# Side-chain swaps in a nanobody against a MoaD/ThiS family protein

The target is a MoaD/ThiS family protein from Candidatus Hadarchaeia.

Target sequence: MVKIEARYLLMFYRYTNKWKEMIELGKERPTVRDFIEELRKRYGQKIIDALIDPKTGDVRYEPDLAEGKKAVRILLNGRMIWWLKGLDTELKDGDVIQLFG

Starting nanobody, numbered sequentially along its chain: QVQLQESGGGLVQAGGSLRLSCAASGTTFKLYIDGWYRQAPGKQREWVAGITNSGSTDYADFVKGRFTISRDNAKNTVFLQMNSLKPEDTAVYYCNRRDIRHPSRIAPWGKGTQVTVSS

The two are predicted to dock like this:
Amino acid sequence: MVKIEARYLLMFYRYTNKWKEMIELGKERPTVRDFIEELRKRYGQKIIDALIDPKTGDVRYEPDLAEGKKAVRILLNGRMIWWLKGLDTELKDGDVIQLFG
Amino acid sequence: QVQLQESGGGLVQAGGSLRLSCAASGTTFKLYIDGWYRQAPGKQREWVAGITNSGSTDYADFVKGRFTISRDNAKNTVFLQMNSLKPEDTAVYYCNRRDIRHPSRIAPWGKGTQVTVSS
């Protein structure tokens, strides 16, 4: 059982009506993909459409690093997951995921 | 398809320095992320540092302040300058490049370069 703290900022506060919540993931070695699926169950498809690029099926990239535009960001313990393994980044008990949008 | 080759590993005493190189050849992405990773015996591979094609960088907490990632665009080579090495830095070090639009698609790992830090 892995418990993580989800934090919801900007548009994600509006989707969830919360600043944060604890989310339990029942998988032995859950990933960011598993966390996102739990969000779909709780909040529906609109929150997924904000996080996942439907063209690629992957996290939306950060255009500010390449083109100077702001984008949706998924941070694990303060670090953008696209530095790590993207959706396949493994989660550990006590991790903090922040959604900015 | 881009091909990456690691080099620069070796045996060094604690407190010493090494500079790892990651030479890229072949077709490359317009927007990409290069990363250094390491794997010690019996442990899982872990991210060490990353750099984008535009020069933005980030580091794992355990190596921040001791390692510096950089890139030479003319040579299409990424470097990891490793200072103040500790025995716990002993591992095989790997590099990898990903299309920034598909960060979850990590290419097969190469053979890596062994770094051994003796006390």
């Amino acid at each position: 059982m892995v418990k993580i703290e989800a934090r919801y900022l900007l548009m994600f506060y509006r989707y969830t009506n919360k600043w944060k919540e604890m989310i339990e993931l029942g998988k032995e070695r859950p990933t960011v993909r598993d966390f996102i699926e739990e969000l779909r169950k709780r909040y529906g498809q609109k929150i997924i459409d904000a996080l996942i690029d439907p063209k690629t099926g992957d996290v939306r990239y950060e255009p500010d690093l390449a083109e100077g535009k702001k984008a949706v960001r998924i941070l694990l313990n303060g670090r953008m997951i696209w530095w790590l393994k993207g959706l396949d980044t493994e989660l550990k008990d006590g991790d903090v995921i922040q959604l900015f949008g | 398809q881009v091909q990456l080759q690691e080099s620069g590993g070796g045996l060094v005493q604690a407190g010493g320095s090494l500079r790892l190189s990651c030479a890229a050849s072949g077709t490359t992405f317009k927007l990409y992320i290069d990363g250094w990773y390491r794997q010690a015996p019996g442990k899982q591979r872990e991210w060490v540092a990353g750099i984008t094609n535009s020069g933005s960088t980030d580091y794992a907490d355990f190596v921040k302040g001791r390692f510096t990632i950089s890139r030479d665009n003319a040579k299409n080579t990424v470097f990891l300058q490793m200072n103040s090495l500790k025995p716990e830095d002993t591992a095989v070090y790997y590099c990898n490049r990903r299309d920034i639009r598909h960060p979850s698609r990590i290419a097969p790992w190469g053979k890596g370069t062994q770094v051994t830090v003796s006390s």

All structures and outcomes here were computed, and none was confirmed by experiment.

## 1. L31N

With L31N in CDR1, the nanobody was expected to be a much stronger binder. Neither leucine nor asparagine held a steady contact, so the cause was unclear. Elsewhere, binder I33 reached target Y61, Y37 replaced W47 in hydrogen bonding to the target's W83 backbone, and R101 bonded to target T56. The swap was kept.

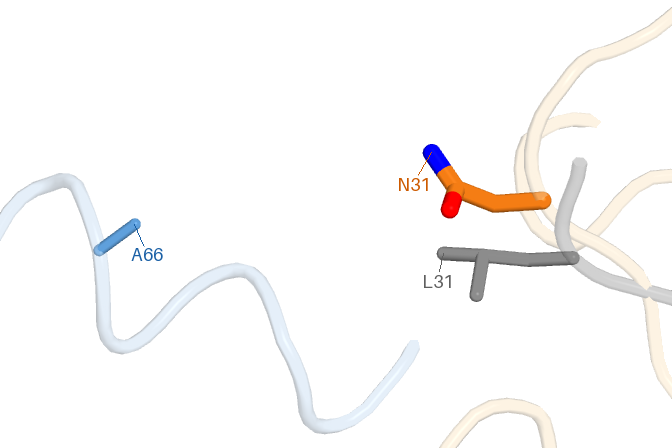
L31N near target A66, with the old side chain in gray, the new one in orange and the target in blue. Dashes in these pictures mark polar contacts in a single prediction; a bond that most other predictions lack is treated as absent in the text.

## 2. I100L

I100L, in CDR3, was predicted to be deleterious and was dropped. Isoleucine had rested against target Y61, and leucine reached both Y61 and W82. However, binder I33 lost Y61 and R101 lost its bond to target T56, so moving the side chain's branch may have unsettled its neighbors.

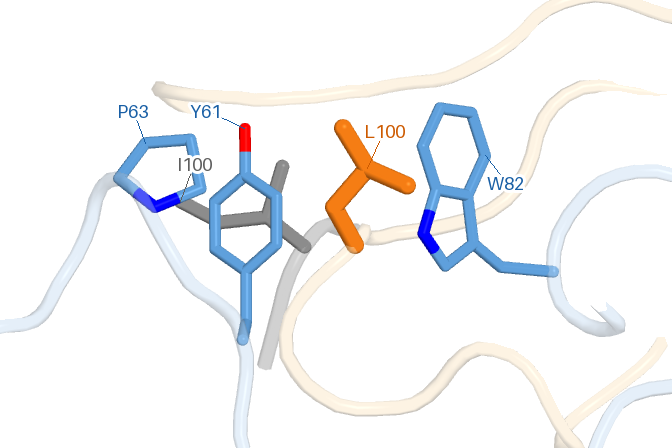
I100L with target Y61, P63 and W82.

## 3. R98D

The CDR3 mutant R98D was expected to be a far weaker binder. Arginine had hydrogen bonded to the backbone of target W82, W83 and L84, whereas the mutant could not be placed reliably. Short, negative aspartate cannot donate bonds to backbone carbonyls, which probably explained the loss.

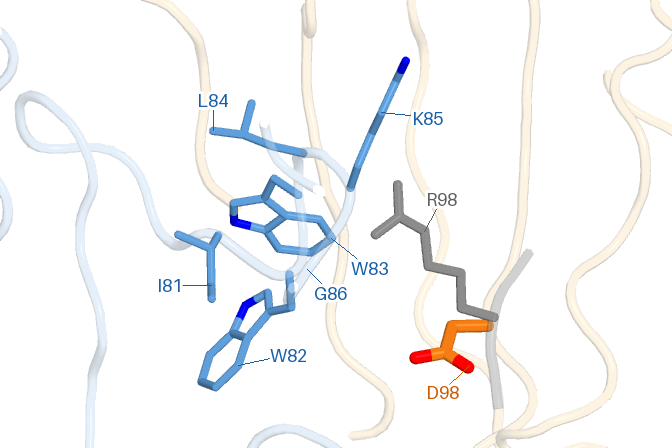
R98D laid onto the earlier pose, with target residues I81 through G86.

## 4. G50V

G50V, in CDR2, was predicted to be strongly deleterious. Glycine had only grazed target W83, and valine left the binding mode uncertain. The absence of a side chain may have been what gave the tryptophan room.

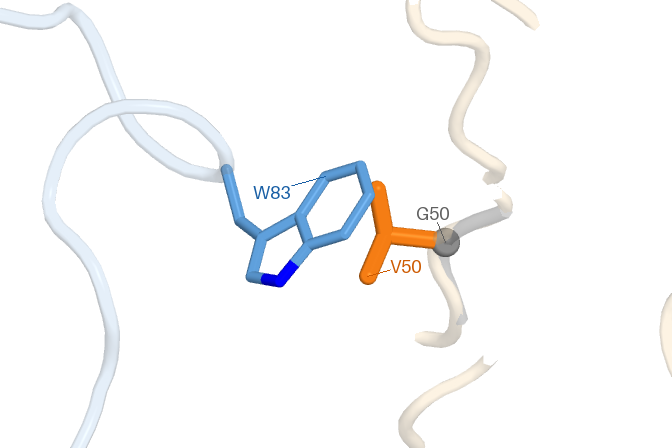
G50V laid onto the earlier pose, with target W83.

## 5. I33P

Swapping in proline in CDR1, I33P, gave what was expected to be a much weaker binder. Isoleucine had spanned target Y61, W82 and W83. Proline missed W82, and binder T52 lost W83. The compact, rigid ring likely fitted this aromatic patch poorly, despite new packing by binder R98 and I100.

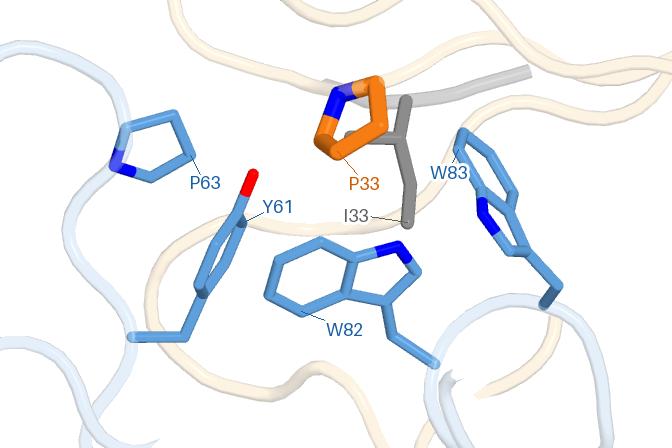
I33P with target Y61, P63, W82 and W83.

## 6. R98M

The prediction for R98M, in CDR3, was strongly deleterious. Arginine's bonds to the target's W82 to L84 backbone gave way to an unreliable complex. Methionine is long and uncharged but has no side-chain donor, which suggested that reach alone was not enough.

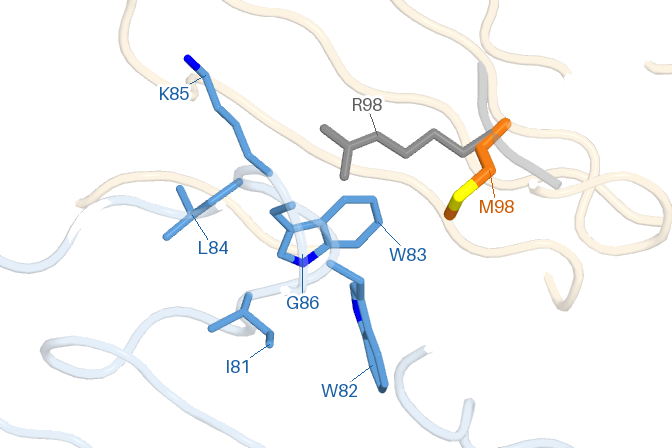
R98M laid onto the earlier pose, with target residues I81 through G86.

## 7. P103K

P103K in CDR3 was expected to make a far weaker binder. Proline had nestled against target D58, V59 and W82. Lysine retained W82, bonded to D58 through its own backbone and formed a salt bridge with target E62, but lost V59. Binder R98 also lost its bond to target W83. A charged residue apparently suited this largely nonpolar spot poorly.

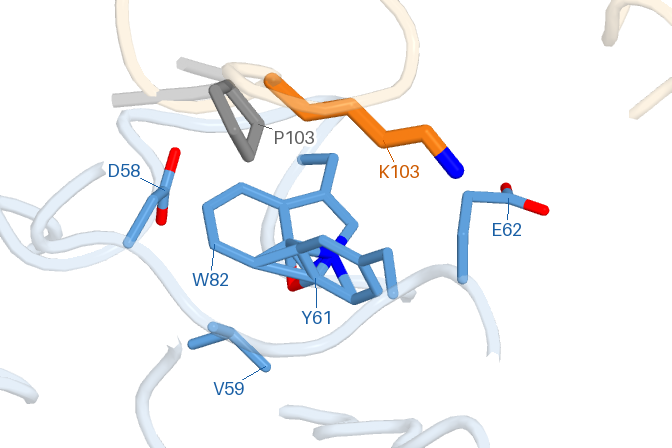
P103K with target D58, V59, Y61, E62 and W82.

## 8. D58Q/I100L

Together, D58Q in CDR2 and I100L in CDR3 were predicted to be deleterious. Binder D58 had only brushed target W83, while glutamine lay against it and formed a hydrogen bond. Leucine traded target Y61 for W82, and binder R98 lost its bond to W83. I100L had already fared poorly alone, so glutamine offered no rescue, although its own effect was unknown.

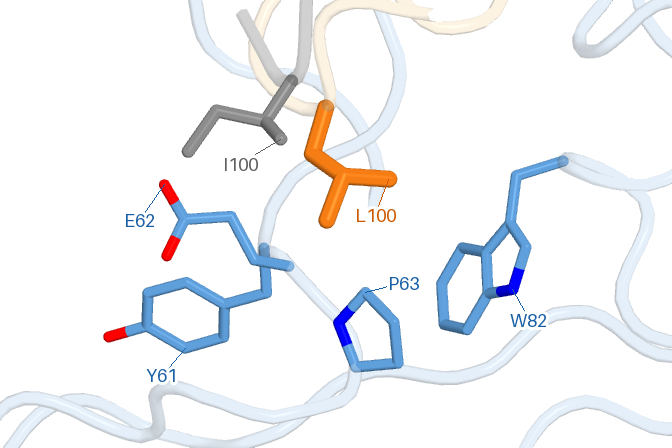
The I100L swap of this mutant, with target Y61, E62, P63 and W82.

## 9. S104D

The S104D mutant, in CDR3, was expected to be a much weaker binder. Serine had hydrogen bonded to target D58 and the L87 backbone while lying against G86. With aspartate, no dependable arrangement emerged. Replacing a small hydroxyl with a negative charge beside the acidic D58 plausibly turned attraction into repulsion.

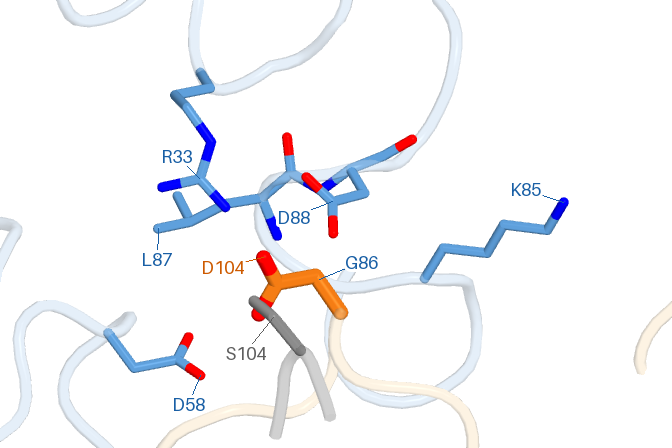
S104D laid onto the earlier pose, with target D58, G86, L87 and D88.

## 10. T52M/R105Y

T52M in CDR2, paired with R105Y in CDR3, was predicted to be deleterious. Methionine extended threonine's contact with target W83 to W82, while tyrosine, like arginine, only skimmed target D58. Binder I33 lost target Y61, but neither swap could be singled out. L31N remained the best design so far.

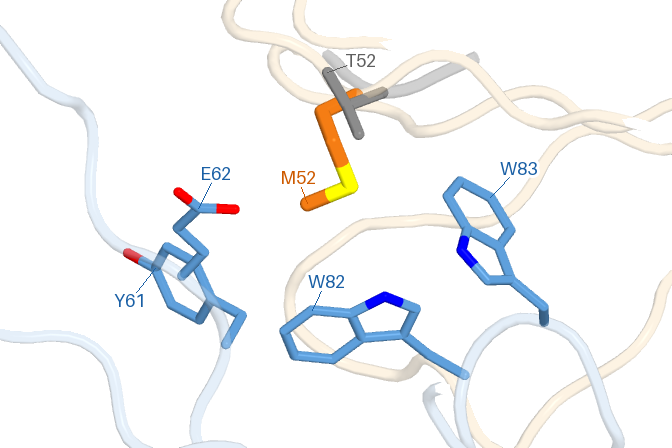
The T52M swap of this mutant, with target Y61, E62, W82 and W83.

## 11. I100L/P103I

The CDR3 double mutant I100L/P103I was expected to be a stronger binder. Leucine again added target W82 to Y61. Isoleucine preserved proline's contacts with target V59 and W82, added I81 and G86, and bonded through its backbone to D58. Binder N31 took over from I33 against target Y61, and R98 lost its bond to W83.

Since I100L alone had been deleterious, the gain pointed to P103I, at least alongside leucine. Lysine had made the same backbone bond, so fuller hydrophobic packing was the likelier reason. Both swaps were carried forward.

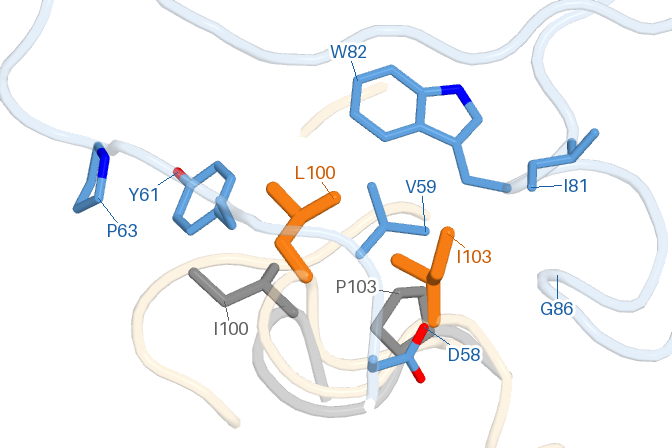
I100L/P103I with target D58, V59, Y61, I81, W82 and G86.

## 12. H102R

H102R, in CDR3, was predicted to be neutral and was not kept. Histidine and arginine both leaned on target T56, and the added positive charge found no salt bridge. This contact seemed to tolerate either side chain.

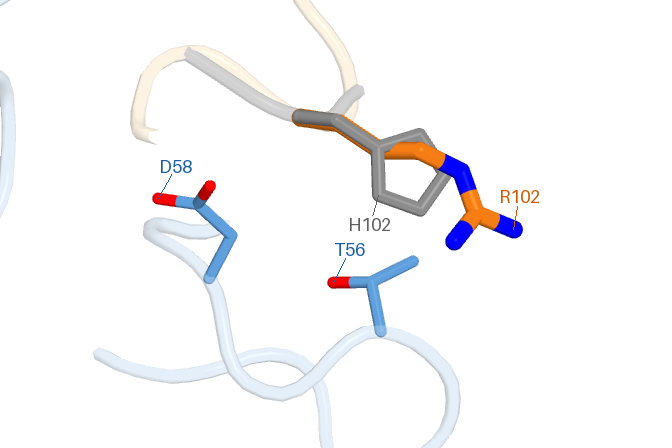
H102R with target T56 and D58.

## 13. S56A

The CDR2 mutant S56A was expected to be neither a stronger nor a weaker binder. Neither residue engaged the target consistently, so the hydroxyl appeared dispensable. Binder R101 gained contact with target Y61 to no clear benefit, and serine stayed.

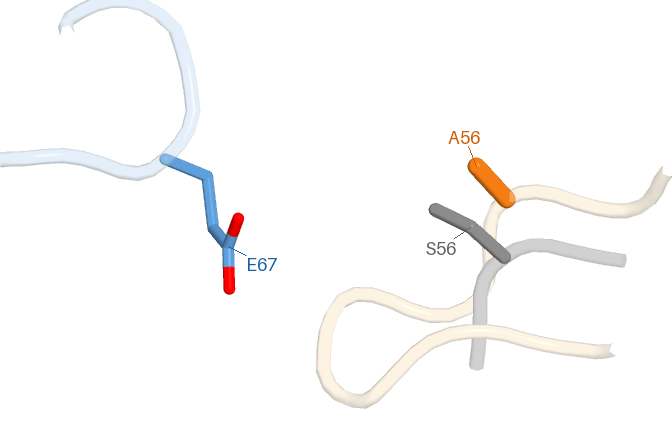
S56A near target E67.

## 14. D34Y/R98F

Combining D34Y in CDR1 with R98F in CDR3 was predicted to be strongly deleterious. Binder D34 had been in marginal contact with target W83, and R98 had bonded to the backbone of W82 and L84. The mutant had no trustworthy placement. Phenylalanine's lack of donors fitted the earlier losses at this position, but tyrosine's bulk may also have contributed.

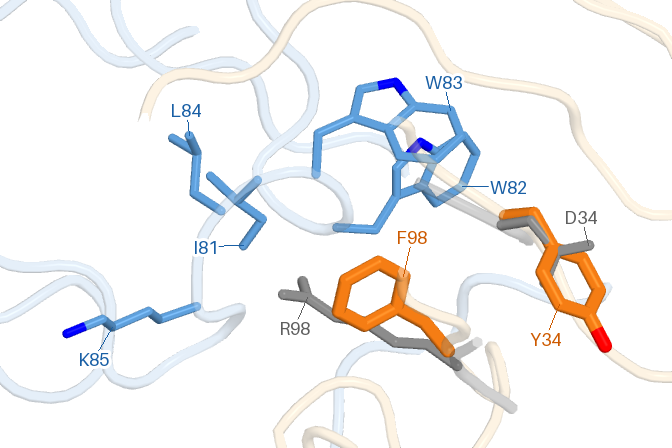
D34Y/R98F with target residues I81 through K85.

## 15. N31D

With N31D in CDR1, the design was expected to be a stronger binder. Asparagine and aspartate, similar in shape, both sat against target Y61. The new charge formed no salt bridge, and the contacts did not explain the gain. This mutant became the best design so far.

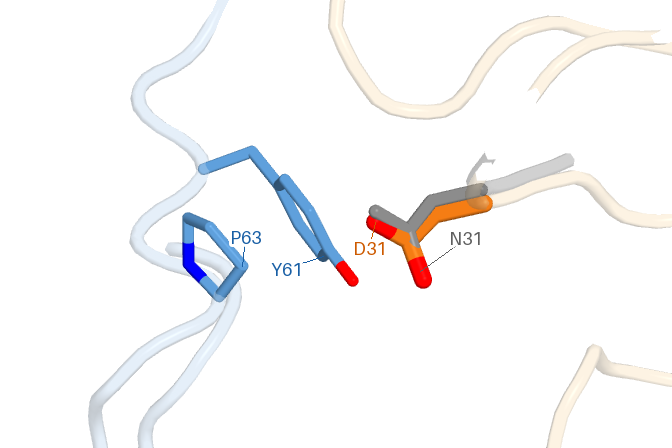
N31D with target Y61 and P63.

## 16. R98S

R98S, in CDR3, was expected to yield a far weaker binder and was discarded. Arginine's bonds to the backbone of target W82 and L84 vanished, and serine made no lasting contact. The nanobody shifted, and its T52 lost target W83. Serine can donate a hydrogen bond but was presumably too short to do so here.

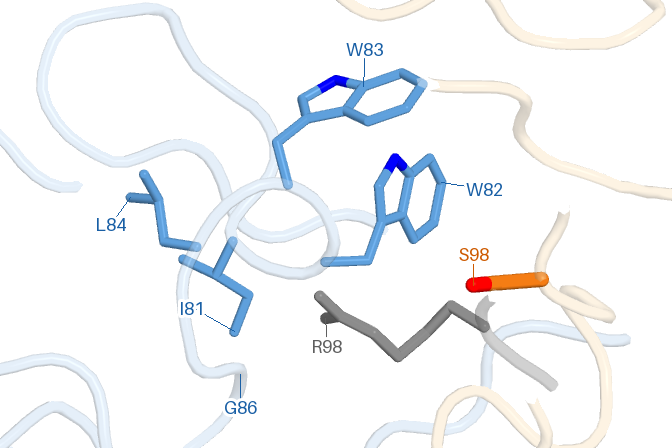
R98S with target I81, W82, W83, L84 and G86.

## What this target wants from a binder

The best design overall came from mutant 15 and carried L31D/I100L/P103I relative to the start. It had a confidently modelled interface and was expected to be a much stronger binder than the starting nanobody.

Final sequence: QVQLQESGGGLVQAGGSLRLSCAASGTTFKDYIDGWYRQAPGKQREWVAGITNSGSTDYADFVKGRFTISRDNAKNTVFLQMNSLKPEDTAVYYCNRRDLRHISRIAPWGKGTQVTVSS

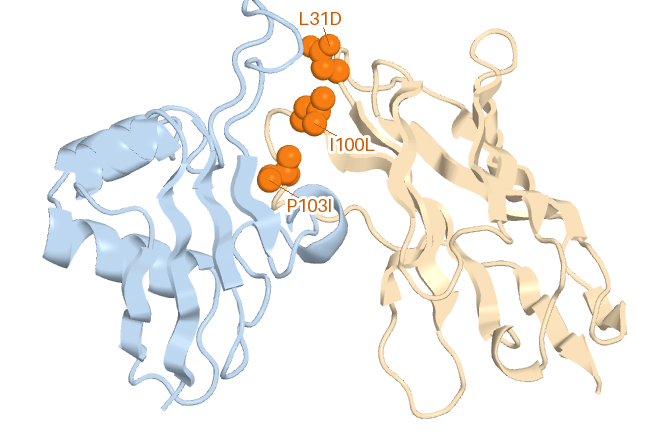
The final complex, with the target in pale blue, the binder in pale orange and the changed side chains as orange spheres.

The predictions favored nonpolar cover for the target's aromatic Y61, W82 and W83, supplied by binder I33, W47, T52, L100 and I103. Position 103 did best with a branched hydrophobic side chain reaching target V59 and I81, while leucine at 100 was favored only in its company. Glycine at binder position 50 appeared to leave needed space beside target W83.

They also favored specific hydrogen bond donors: long arginine at binder position 98 for the target's W82 and L84 backbone, and small serine at 104 for target D58 and L87. At binder position 31, beside target Y61, aspartate was preferred to asparagine and asparagine to leucine, for unclear reasons. Binder positions 56 and 102 tolerated the swaps tried.

The changes to avoid, by these predictions, were replacing binder R98, adding bulk at 50, and placing proline at 33, lysine at 103 or aspartate at 104. Extra contacts or salt bridges did not by themselves make a design better.